The target is a cupin type-1 domain-containing protein from Acidobacteriota, and the sequence used here may be just one domain of it. The binding site spans several of its strands and the neighbouring loops.

Target sequence: MEKMALVTMMLMAVPLMAASPAEVSIWTAAELKAQGEKLVPKMSEKKVASERLATYGNHLTMIAHREADGEAEIHETQADFFFVQSGTATLVFGGEVPGAKTTAPNERRGPSIKGGERKTLSPGDVVHIPARIPHQLLVPAGKEFTYFVIKVDTP

Starting minibinder, 64 residues: MKKNKKDYDKLAEFFNDFAINYAIRMPDKEKLFEEAKKSAKDYMPELKDSIDEYDDELKKIVLQ

Backbone model:
């Protein structure tokens, strides 16, 4: 009992959300909402913006915001976890990406997915997409989709 | 006065994707930025001058 109390006290002494990757990170729902709202004026012409929040030993966290269809994406070395914060989107996954091009190291992109499966995503949904699986988020004009992301390196 | 928006958008996307892919394995953010510039110049040699022109903006993307 007392050993567990000391360990708990030591964990409670960890600095409040300091920028150290070795420390516990907490993003409250209200903080994630505010972070998503800050992305709106940062959107590119593609109506997408994102920001890395923290980097750890084999993963990193991000917040992302979309107001139009994304490109089909293939990440060669990273798995994705999406945690939907607000809005809705259609996730298309699997299949093939006709005309896929390498747009940066380990990143391939194309205009669409041929074949594959579709799933509507809503707030509170969690998605895991293994590395090398094509995926695309479709967001109709006039709508938004905001989601928290963990990217995990896969050897 | 205004820099080439098309060049910047293409570079910003590249540098963002590079940082996402390599930030974990390259925690030294200054080194990460220098490697991103080297990669961008190899991958998009026609944009070499724009990479130098947008150095400060591109660094902010990588060092987020």
């Amino acid at each position: 009992m007392e050993k567990m109390a000391l360990v708990t006290m030591m964990l409670m002494a960890v600095p409040l959300m300091a920028a150290s990757p070795a420390e516990v990170s907490i993003w409250t729902a209200a903080e994630l909402k505010a972070q998503g709202e800050k992305l709106v004026p940062k959107m590119s012409e593609k109506k997408v913006a994102s920001e890395r929040l923290a980097t750890y030993g084999n993963h990193l966290t991000m917040i992302a915001h979309r107001e139009a269809d994304g490109e089909a994406e293939i990440h060669e070395t990273q798995a994705d976890f999406f945690f939907v914060q607000s809005g809705t989107a259609t996730l298309v996954f699997g299949g093939e990406v006709p005309g896929a091009k390498t747009t940066a190291p380990n990143e391939r992109r194309g205009p669409s997915i041929k074949g594959g499966e579709r799933k509507t995503l809503s707030p509170g949904d969690v998605v895991h997409i293994p590395a090398r699986i094509p995926h695309q988020l479709l967001v109709p004009a006039g709508k938004e989709f905001t989601y928290f992301v963990i990217k995990v390196d896969t050897p | 006065m205004k820099k080439n928006k098309k060049d910047y958008d293409k570079l910003a996307e590249f540098f963002n994707d590079f940082a996402i892919n390599y930030a974990i394995r390259m925690p030294d953010k200054e080194k990460l930025f220098e490697e991103a510039k080297k990669s961008a110049k190899d991958y998009m040699p026609e944009l070499k001058d724009s990479i130098d022109e947008y150095d400060d903006e591109l660094k902010k993307i990588v060092l987020q």

All structures and binding effects described here are predicted by computation, with none measured in a laboratory.

The binder starts out meeting the target mainly through its first helix. The site offers it hydrophobic side chains at Leu60 and Met62, charged ones such as Arg52, Lys151 and Asp153, and a stretch from Thr102 to Arg109 that turns through Pro105. Each variant below is made by swapping residues in the best binder so far, the incumbent, and is judged against it.

The first variant swaps Arg25 to Trp and Leu63 to Val. In our computational screen, the pair is predicted to weaken binding greatly. The binder's Arg25 forms a salt bridge with target Asp153, whereas its Leu63 only grazes target Arg52. The variant cannot be placed reliably on the target. Losing the charge pair is a plausible cause, since tryptophan is bulky and neutral, but the two swaps are not separated.

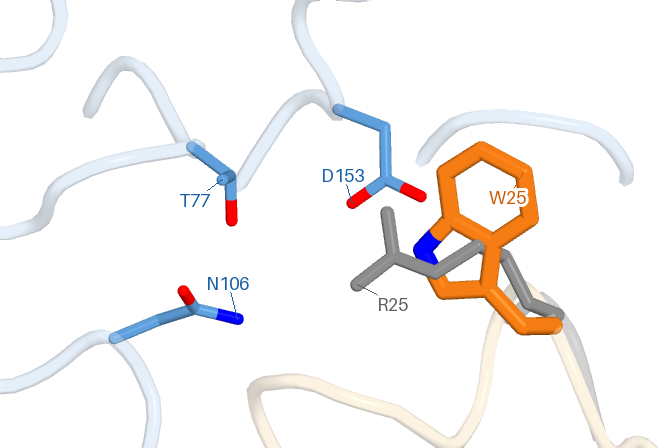
Arg25 to Trp, laid onto the earlier design's pose, with the old side chain gray, the new one orange, and target Thr77, Asn106 and Asp153 blue. Only one of the repeated predictions is pictured each time, with dashes for its possible hydrogen bonds; a bond that most other predictions lack is treated as absent in the text.

What swapping Phe14 to Leu, Ile20 to Asn, Ile61 to Asp and Leu63 to Glu does to predicted binding is weaken it severely. In the incumbent, Phe14 rests on target Thr103, Ala104 and Pro105, Ile20 lies against target Arg52, Met62 and Lys151, and the backbone of Ile61 hydrogen-bonds to that same arginine. No dependable arrangement emerges for the variant. Making several hydrophobic side chains polar may undermine the interface, the binder's fold, or both.

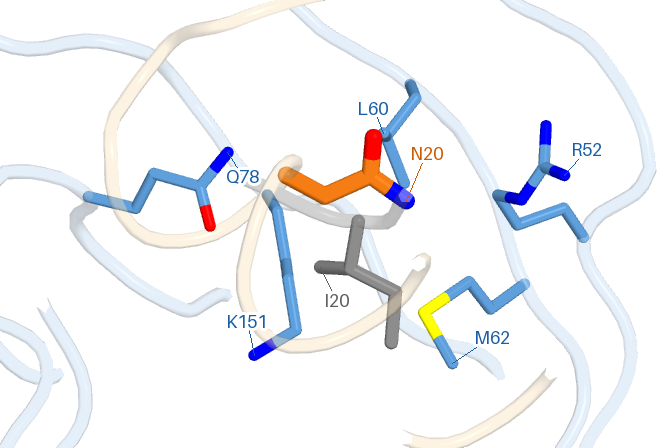
Ile20 to Asn, laid onto the earlier design's pose, with target Arg52, Leu60, Met62, Gln78 and Lys151.

With Ala19 to Gln, the binder is predicted to hold the target less firmly. Alanine scarcely reaches target Arg52, while glutamine hydrogen-bonds to it. However, that arginine now packs against binder Ala23 instead of Ile20 and lies near the binder's Lys29, another positive charge. The new hydrogen bond apparently does not pay for the rearrangement around it.

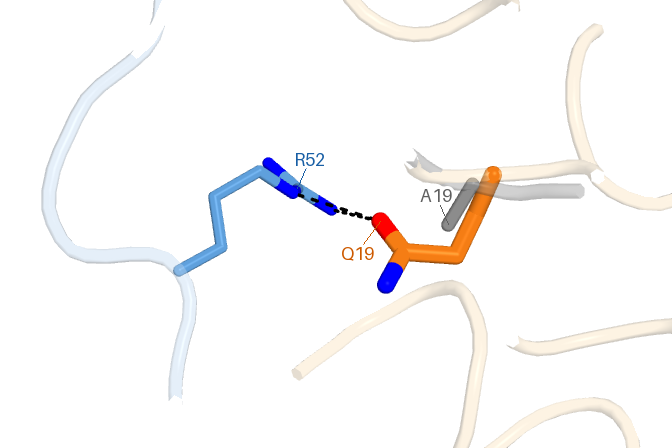
Ala19 to Gln, with target Arg52.

Swapping Tyr22 to Asn, Ala23 to Gln, Met26 to Val and Glu35 to Met produces looser computed binding than the incumbent's. Of the original residues, Tyr22 is the most engaged, lying on target Pro105 and hydrogen-bonding to Asn106. Binder Ala23 brushes target Arg52 and Thr55, and the other two make no lasting contact. The variant's placement is uncertain, so no single swap can be blamed.

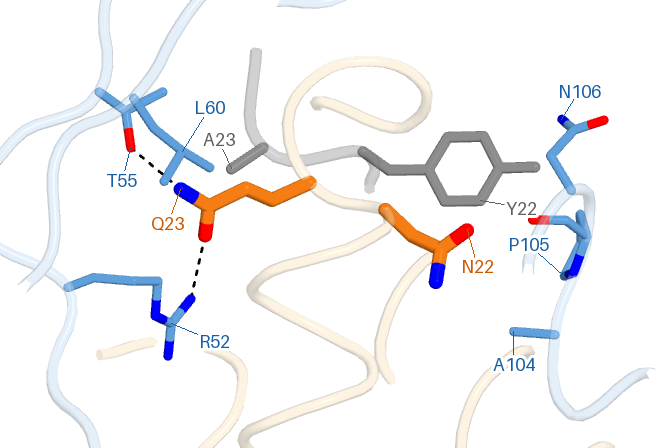
Ala23 to Gln and Tyr22 to Asn, with target Arg52, Thr55, Leu60, Ala104, Pro105 and Asn106.

In our screen, Tyr22 to Gln is predicted to strengthen binding. Glutamine lies against target Ala104 and Pro105, and it trades tyrosine's hydrogen bond to Asn106 for one to the Pro105 backbone. Proline's backbone can only accept a hydrogen bond, so a flexible amide donor is a plausible match. The whole binder also shifts: its Asn16 gains a hydrogen bond to the backbone of target Ser50, while its Glu13 gives up a salt bridge with target Arg109 and moves away from the negative Glu71. This variant becomes the incumbent.

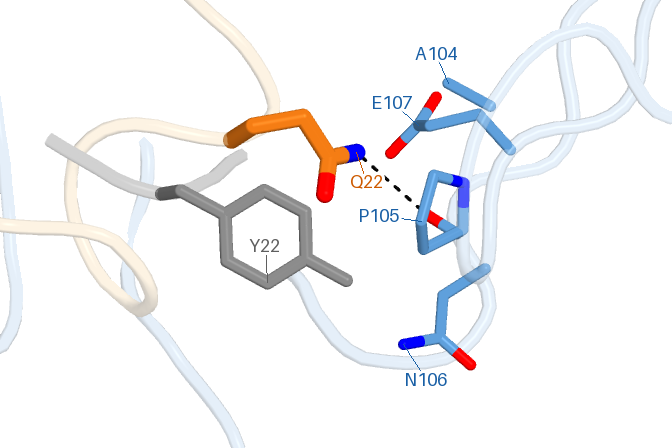
Tyr22 to Gln, with target Ala104, Pro105, Asn106 and Glu107.

What Asn21 to His does to modelled binding is leave it about as it is. Histidine preserves asparagine's contacts, hydrogen-bonding to target Lys151, resting on Glu107 and bonding through its backbone to Gln78. The ring adds packing against target His75 and Lys151, without evident benefit. The incumbent keeps Asn21.

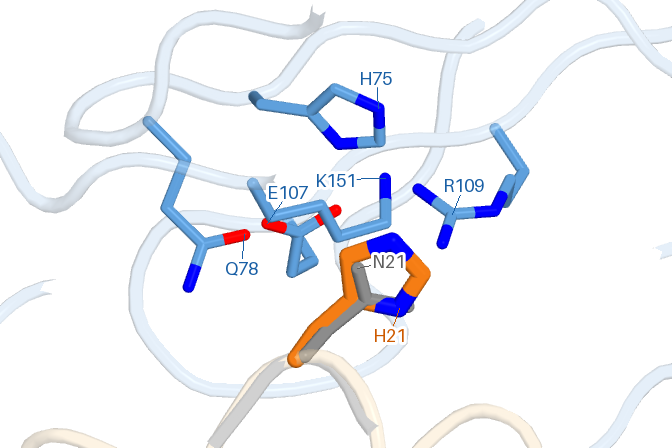
Asn21 to His, with target His75, Gln78, Glu107, Arg109 and Lys151.

With Asp17 to Glu and Ala19 to Ser, the binder is expected to hold the target more firmly. The local contacts do not explain this. Position 17 loses its salt bridge with target Arg109 and ends up near the like-charged Glu71, and position 19 loses a backbone hydrogen bond to target Arg52. Binder Ile20, however, gains packing on target Glu51 and Leu60, so the helix may simply sit better. Both swaps are carried forward.

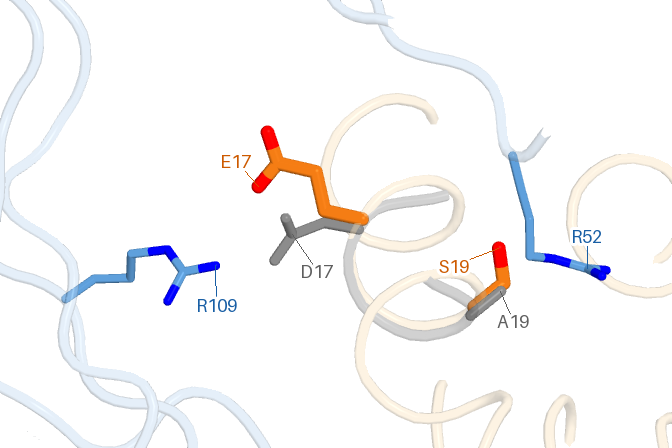
Asp17 to Glu and Ala19 to Ser, with target Arg52 and Arg109.

Compared with the incumbent, a variant with Lys6 to Asn, Asp9 to Arg, Ile20 to Thr and Arg25 to Asn shows far looser predicted binding. Ile20 spreads across target Ser50, Glu51, Arg52, Leu60, Met62 and Lys151, but the smaller, more polar threonine keeps only Arg52 and Leu60. Asn25 reduces the salt bridge with target Asp153 to a hydrogen bond and no longer reaches Thr77 or the Thr154 backbone. These losses probably outweigh the changes at target Glu45, which gains a hydrogen bond from binder Asn6 and is relieved of the nearby Asp9 charge.

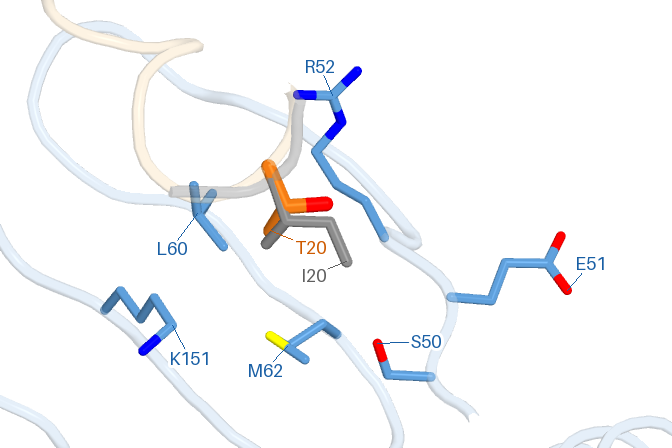
Ile20 to Thr, with target Ser50, Glu51, Arg52, Leu60, Met62 and Lys151.

Glu13 to Arg together with Glu17 to Gln is predicted in our screen to weaken binding sharply. Glu13 hydrogen-bonds to target Ser44 and lies against Ser44, Lys46 and Val48. Arginine retains only the contact with Lys46, where a positive charge is likely a poor fit, and Gln17 hardly engages the target. Farther along the helix, binder Asn21 and Arg25 lose their hydrogen bonds to target Lys151 and Thr154, respectively.

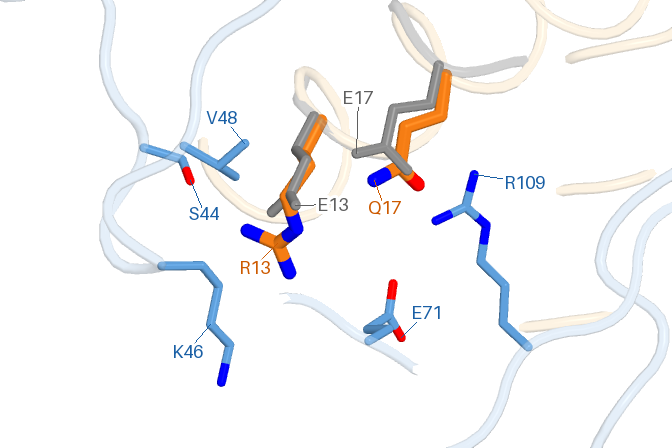
Glu13 to Arg and Glu17 to Gln, with target Ser44, Lys46, Val48, Glu71 and Arg109.

What Gln22 to Ala does to computed binding is weaken it greatly. Glutamine both rests on target Pro105 and hydrogen-bonds to its backbone, and alanine's methyl group has neither the reach nor the donor to copy it. The variant has no trustworthy bound position, which suggests that Gln22 helps locate the helix.

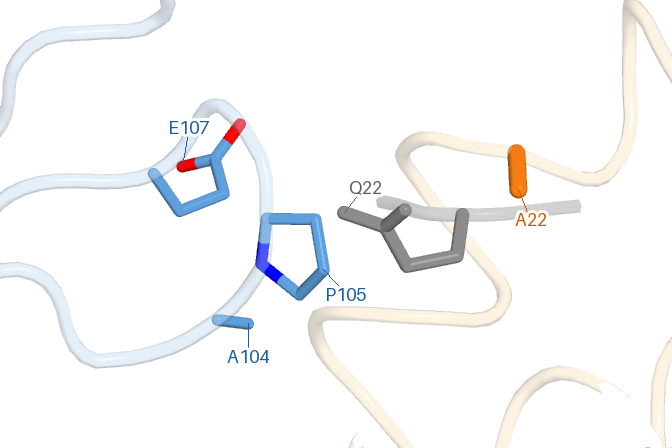
Gln22 to Ala, with target Ala104, Pro105 and Glu107.

With Asp9 to Gly, Phe18 to His, Glu35 to Met and Asp42 to Glu, the binder is predicted to grip the target more firmly. Gly9 removes a negative charge beside target Glu45. His18 only skims target Ala104 and Pro105, where phenylalanine packs, but the binder's second helix now covers them, with Met35 on the proline and Ser39 on the alanine. Position 42 stays out of steady contact. Reduced repulsion and new packing may both help, though neither is isolated. All four swaps pass into the incumbent.

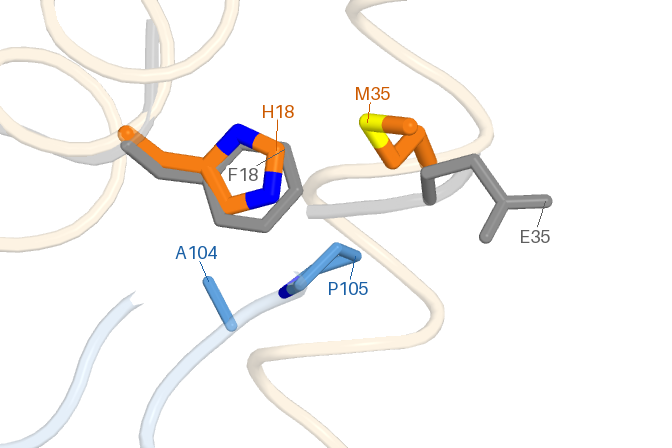
Phe18 to His and Glu35 to Met, with target Ala104 and Pro105.

Glu17 to Arg with Ile20 to Leu, set against this new incumbent, produces much looser modelled binding. Glu17 only lightly meets target Val48 and Arg109, while Ile20 fills the broad patch around target Leu60 and Met62. The variant's contacts are too uncertain to read. Arginine might be repelled by target Arg109 and leucine might fit the patch poorly, but this pair cannot distinguish the two.

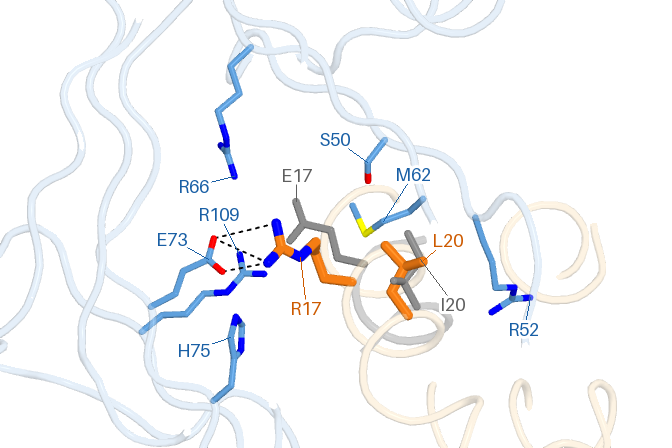
Ile20 to Leu and Glu17 to Arg, with target Ser50, Arg52, Met62, Arg66, Glu73, His75 and Arg109.

In our screen, Gln22 to Glu is predicted to weaken binding by a wide margin. Glutamate has nearly glutamine's shape, but its carboxylate cannot donate a hydrogen bond to the backbone of target Pro105, and it makes only glancing contact with that loop. Binder Glu13 and Asn21 also lose their hydrogen bonds to target Ser44 and Lys151. A new salt bridge from binder Glu17 to target Arg109 does not compensate. Size alone seems insufficient at position 22.

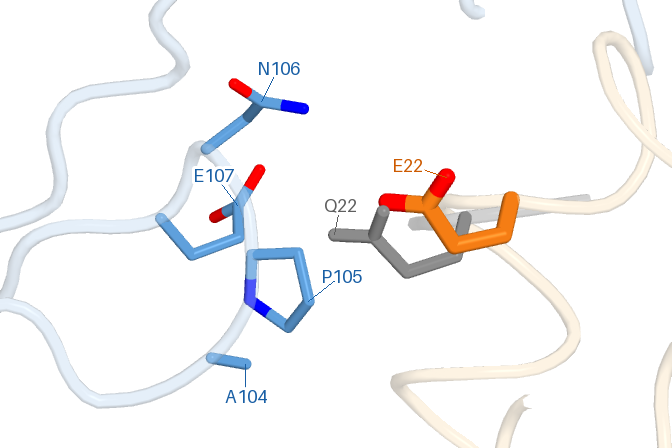
Gln22 to Glu, with target Ala104, Pro105, Asn106 and Glu107.

What Phe14 to Asn does to predicted binding is weaken it drastically. The phenylalanine ring lies on target Thr103, and with a small polar amide in its place the binder finds no well-defined seat. The ring may matter more than its modest contact suggests, perhaps by also supporting the binder's own structure.

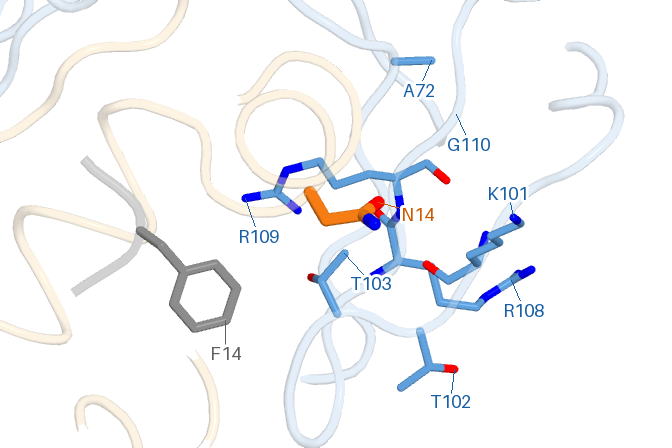
Phe14 to Asn, laid onto the earlier design's pose, with target Ala72, Lys101, Thr102, Thr103, Arg108, Arg109 and Gly110.

With Glu13 to Lys and Asn21 to Ser, the binder is expected to hold the target far less firmly. Lys13 leaves target Ser44 and Lys46 for a salt bridge with Glu71, which also brings it near the positive Arg109. Ser21 stays on target Glu107 and bonds to the Pro105 backbone, but lacks the bonds to Gln78 and Lys151. The binder shifts, and its Asn16 lets go of target Ser50. The new polar contacts seem to come at the price of a better overall position.

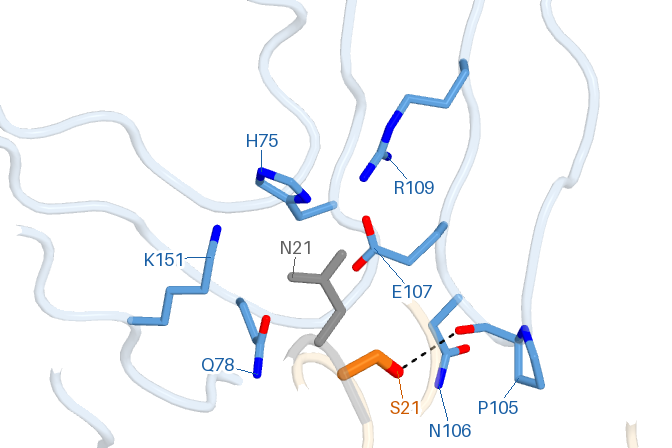
Asn21 to Ser, with target His75, Gln78, Pro105, Asn106, Glu107, Arg109 and Lys151.

Gln22 to Lys, when compared with the incumbent, produces far looser computed binding. Lysine can donate hydrogen bonds, yet no reliable complex emerges to show it taking over glutamine's hold on target Pro105. Its extra length or its charge may be unsuited to this loop.

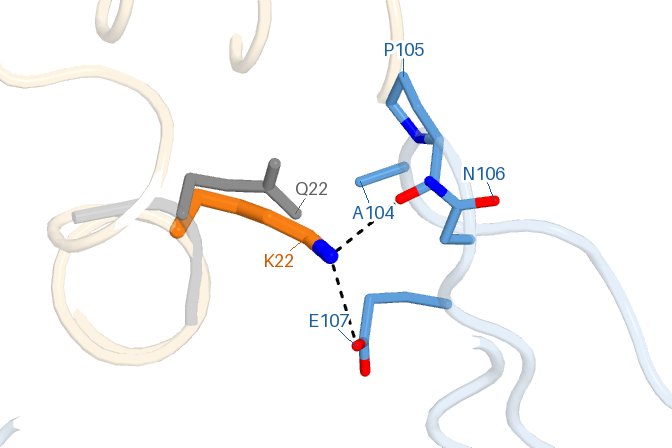
Gln22 to Lys, with target Ala104, Pro105, Asn106 and Glu107.

In our screen, Gln22 to Arg is predicted to weaken binding heavily, and the bound arrangement is again unresolved. Arginine is rich in donors, and the negative Glu107 of the target is close by, but neither is enough. The fit against target Pro105 appears to favor a neutral donor of glutamine's length.

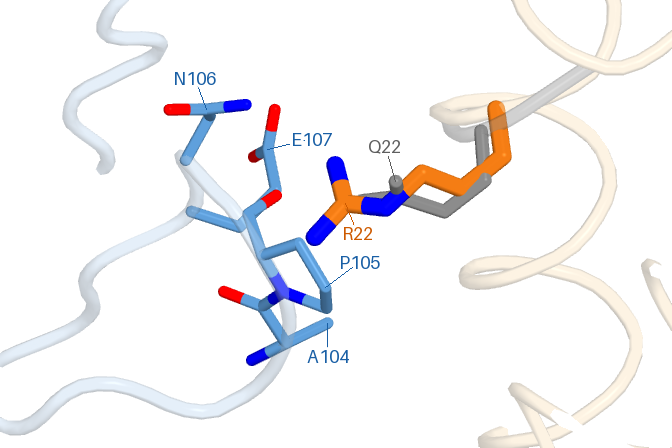
Gln22 to Arg, laid onto the earlier design's pose, with target Ala104, Pro105, Asn106 and Glu107.

What Met35 to Lys does to modelled binding is weaken it. Methionine sits against target Pro105, whereas lysine hardly reaches it. Both are long and flexible, but lysine's charged tip probably prefers water to a nonpolar ring. This single swap supports a role for Met35, although it does not show how much of the earlier joint gain comes from it.

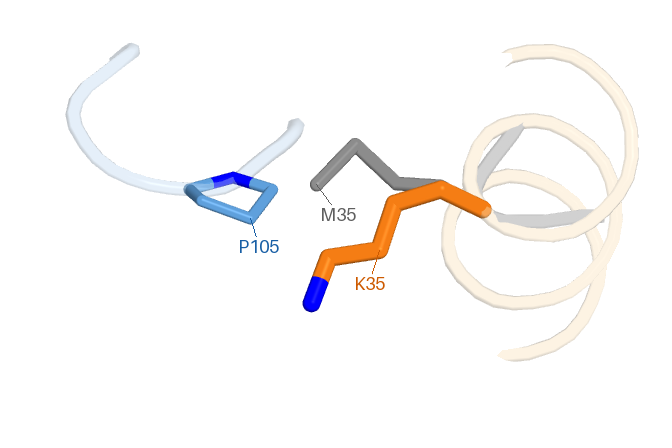
Met35 to Lys, with target Pro105.

With Ile20 to Leu alone, the binder is predicted to hold the target less firmly. Leucine keeps target Arg52 and Met62 but loses Ser50, Glu51, Leu60 and Lys151. A salt bridge from binder Glu17 to target Arg109 and a backbone hydrogen bond from binder Gln64 to target Arg52 do not make up the difference. Since the two side chains are isomers, the position of the branch likely matters. The loss is milder than when Glu17 to Arg accompanies this swap, suggesting that the arginine adds harm of its own.

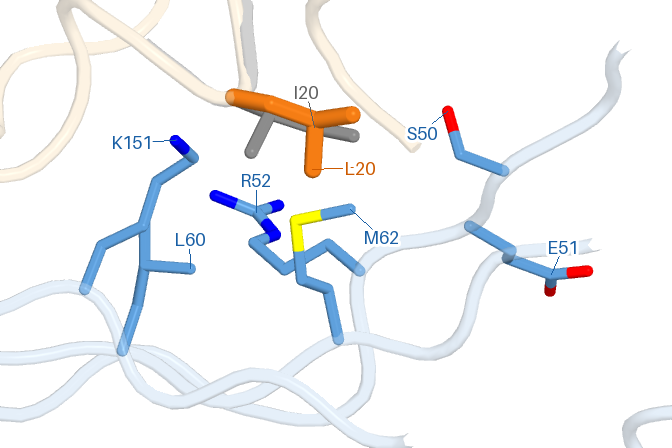
Ile20 to Leu, with target Ser50, Glu51, Arg52, Leu60, Met62 and Lys151.

The best design overall carries Asp9 to Gly, Asp17 to Glu, Phe18 to His, Ala19 to Ser, Tyr22 to Gln, Glu35 to Met and Asp42 to Glu. It is predicted to bind far better than the starting design, and its interface is modelled with confidence.

Final sequence: MKKNKKDYGKLAEFFNEHSINQAIRMPDKEKLFEMAKKSAKEYMPELKDSIDEYDDELKKIVLQ

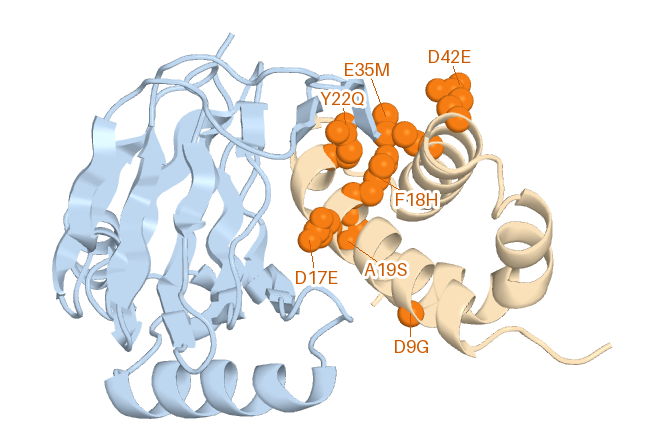
The whole final complex, with the target pale blue, the binder pale orange and the side chains that differ from the start as orange spheres.

Against this target, the predictions favor a helix anchored by isoleucine at binder position 20, covering the strands around target Leu60 and Met62, with binder Ile24 packed alongside. At position 22 they favor glutamine, which bonds to the backbone of target Pro105 and outperforms tyrosine, alanine, glutamate, lysine and arginine. Single swaps also support phenylalanine over asparagine at 14, against target Thr103, and methionine over lysine at 35, against target Pro105. Position 21 accepts asparagine or histidine, both of which hydrogen-bond to target Lys151. Glutamate at 13, facing target Ser44 and Lys46, and arginine at 25, paired with target Asp153, look worth keeping, though that evidence comes only from combined swaps.

The predictions disfavor reshaping binder Ile20, charging or truncating position 22, and placing glutamine at 19. Variants that include a positive charge at 13 or 17 also fare badly. Above all, they disfavor gaining a hydrogen bond or salt bridge at the expense of the packing and polar contacts that already seat the helix.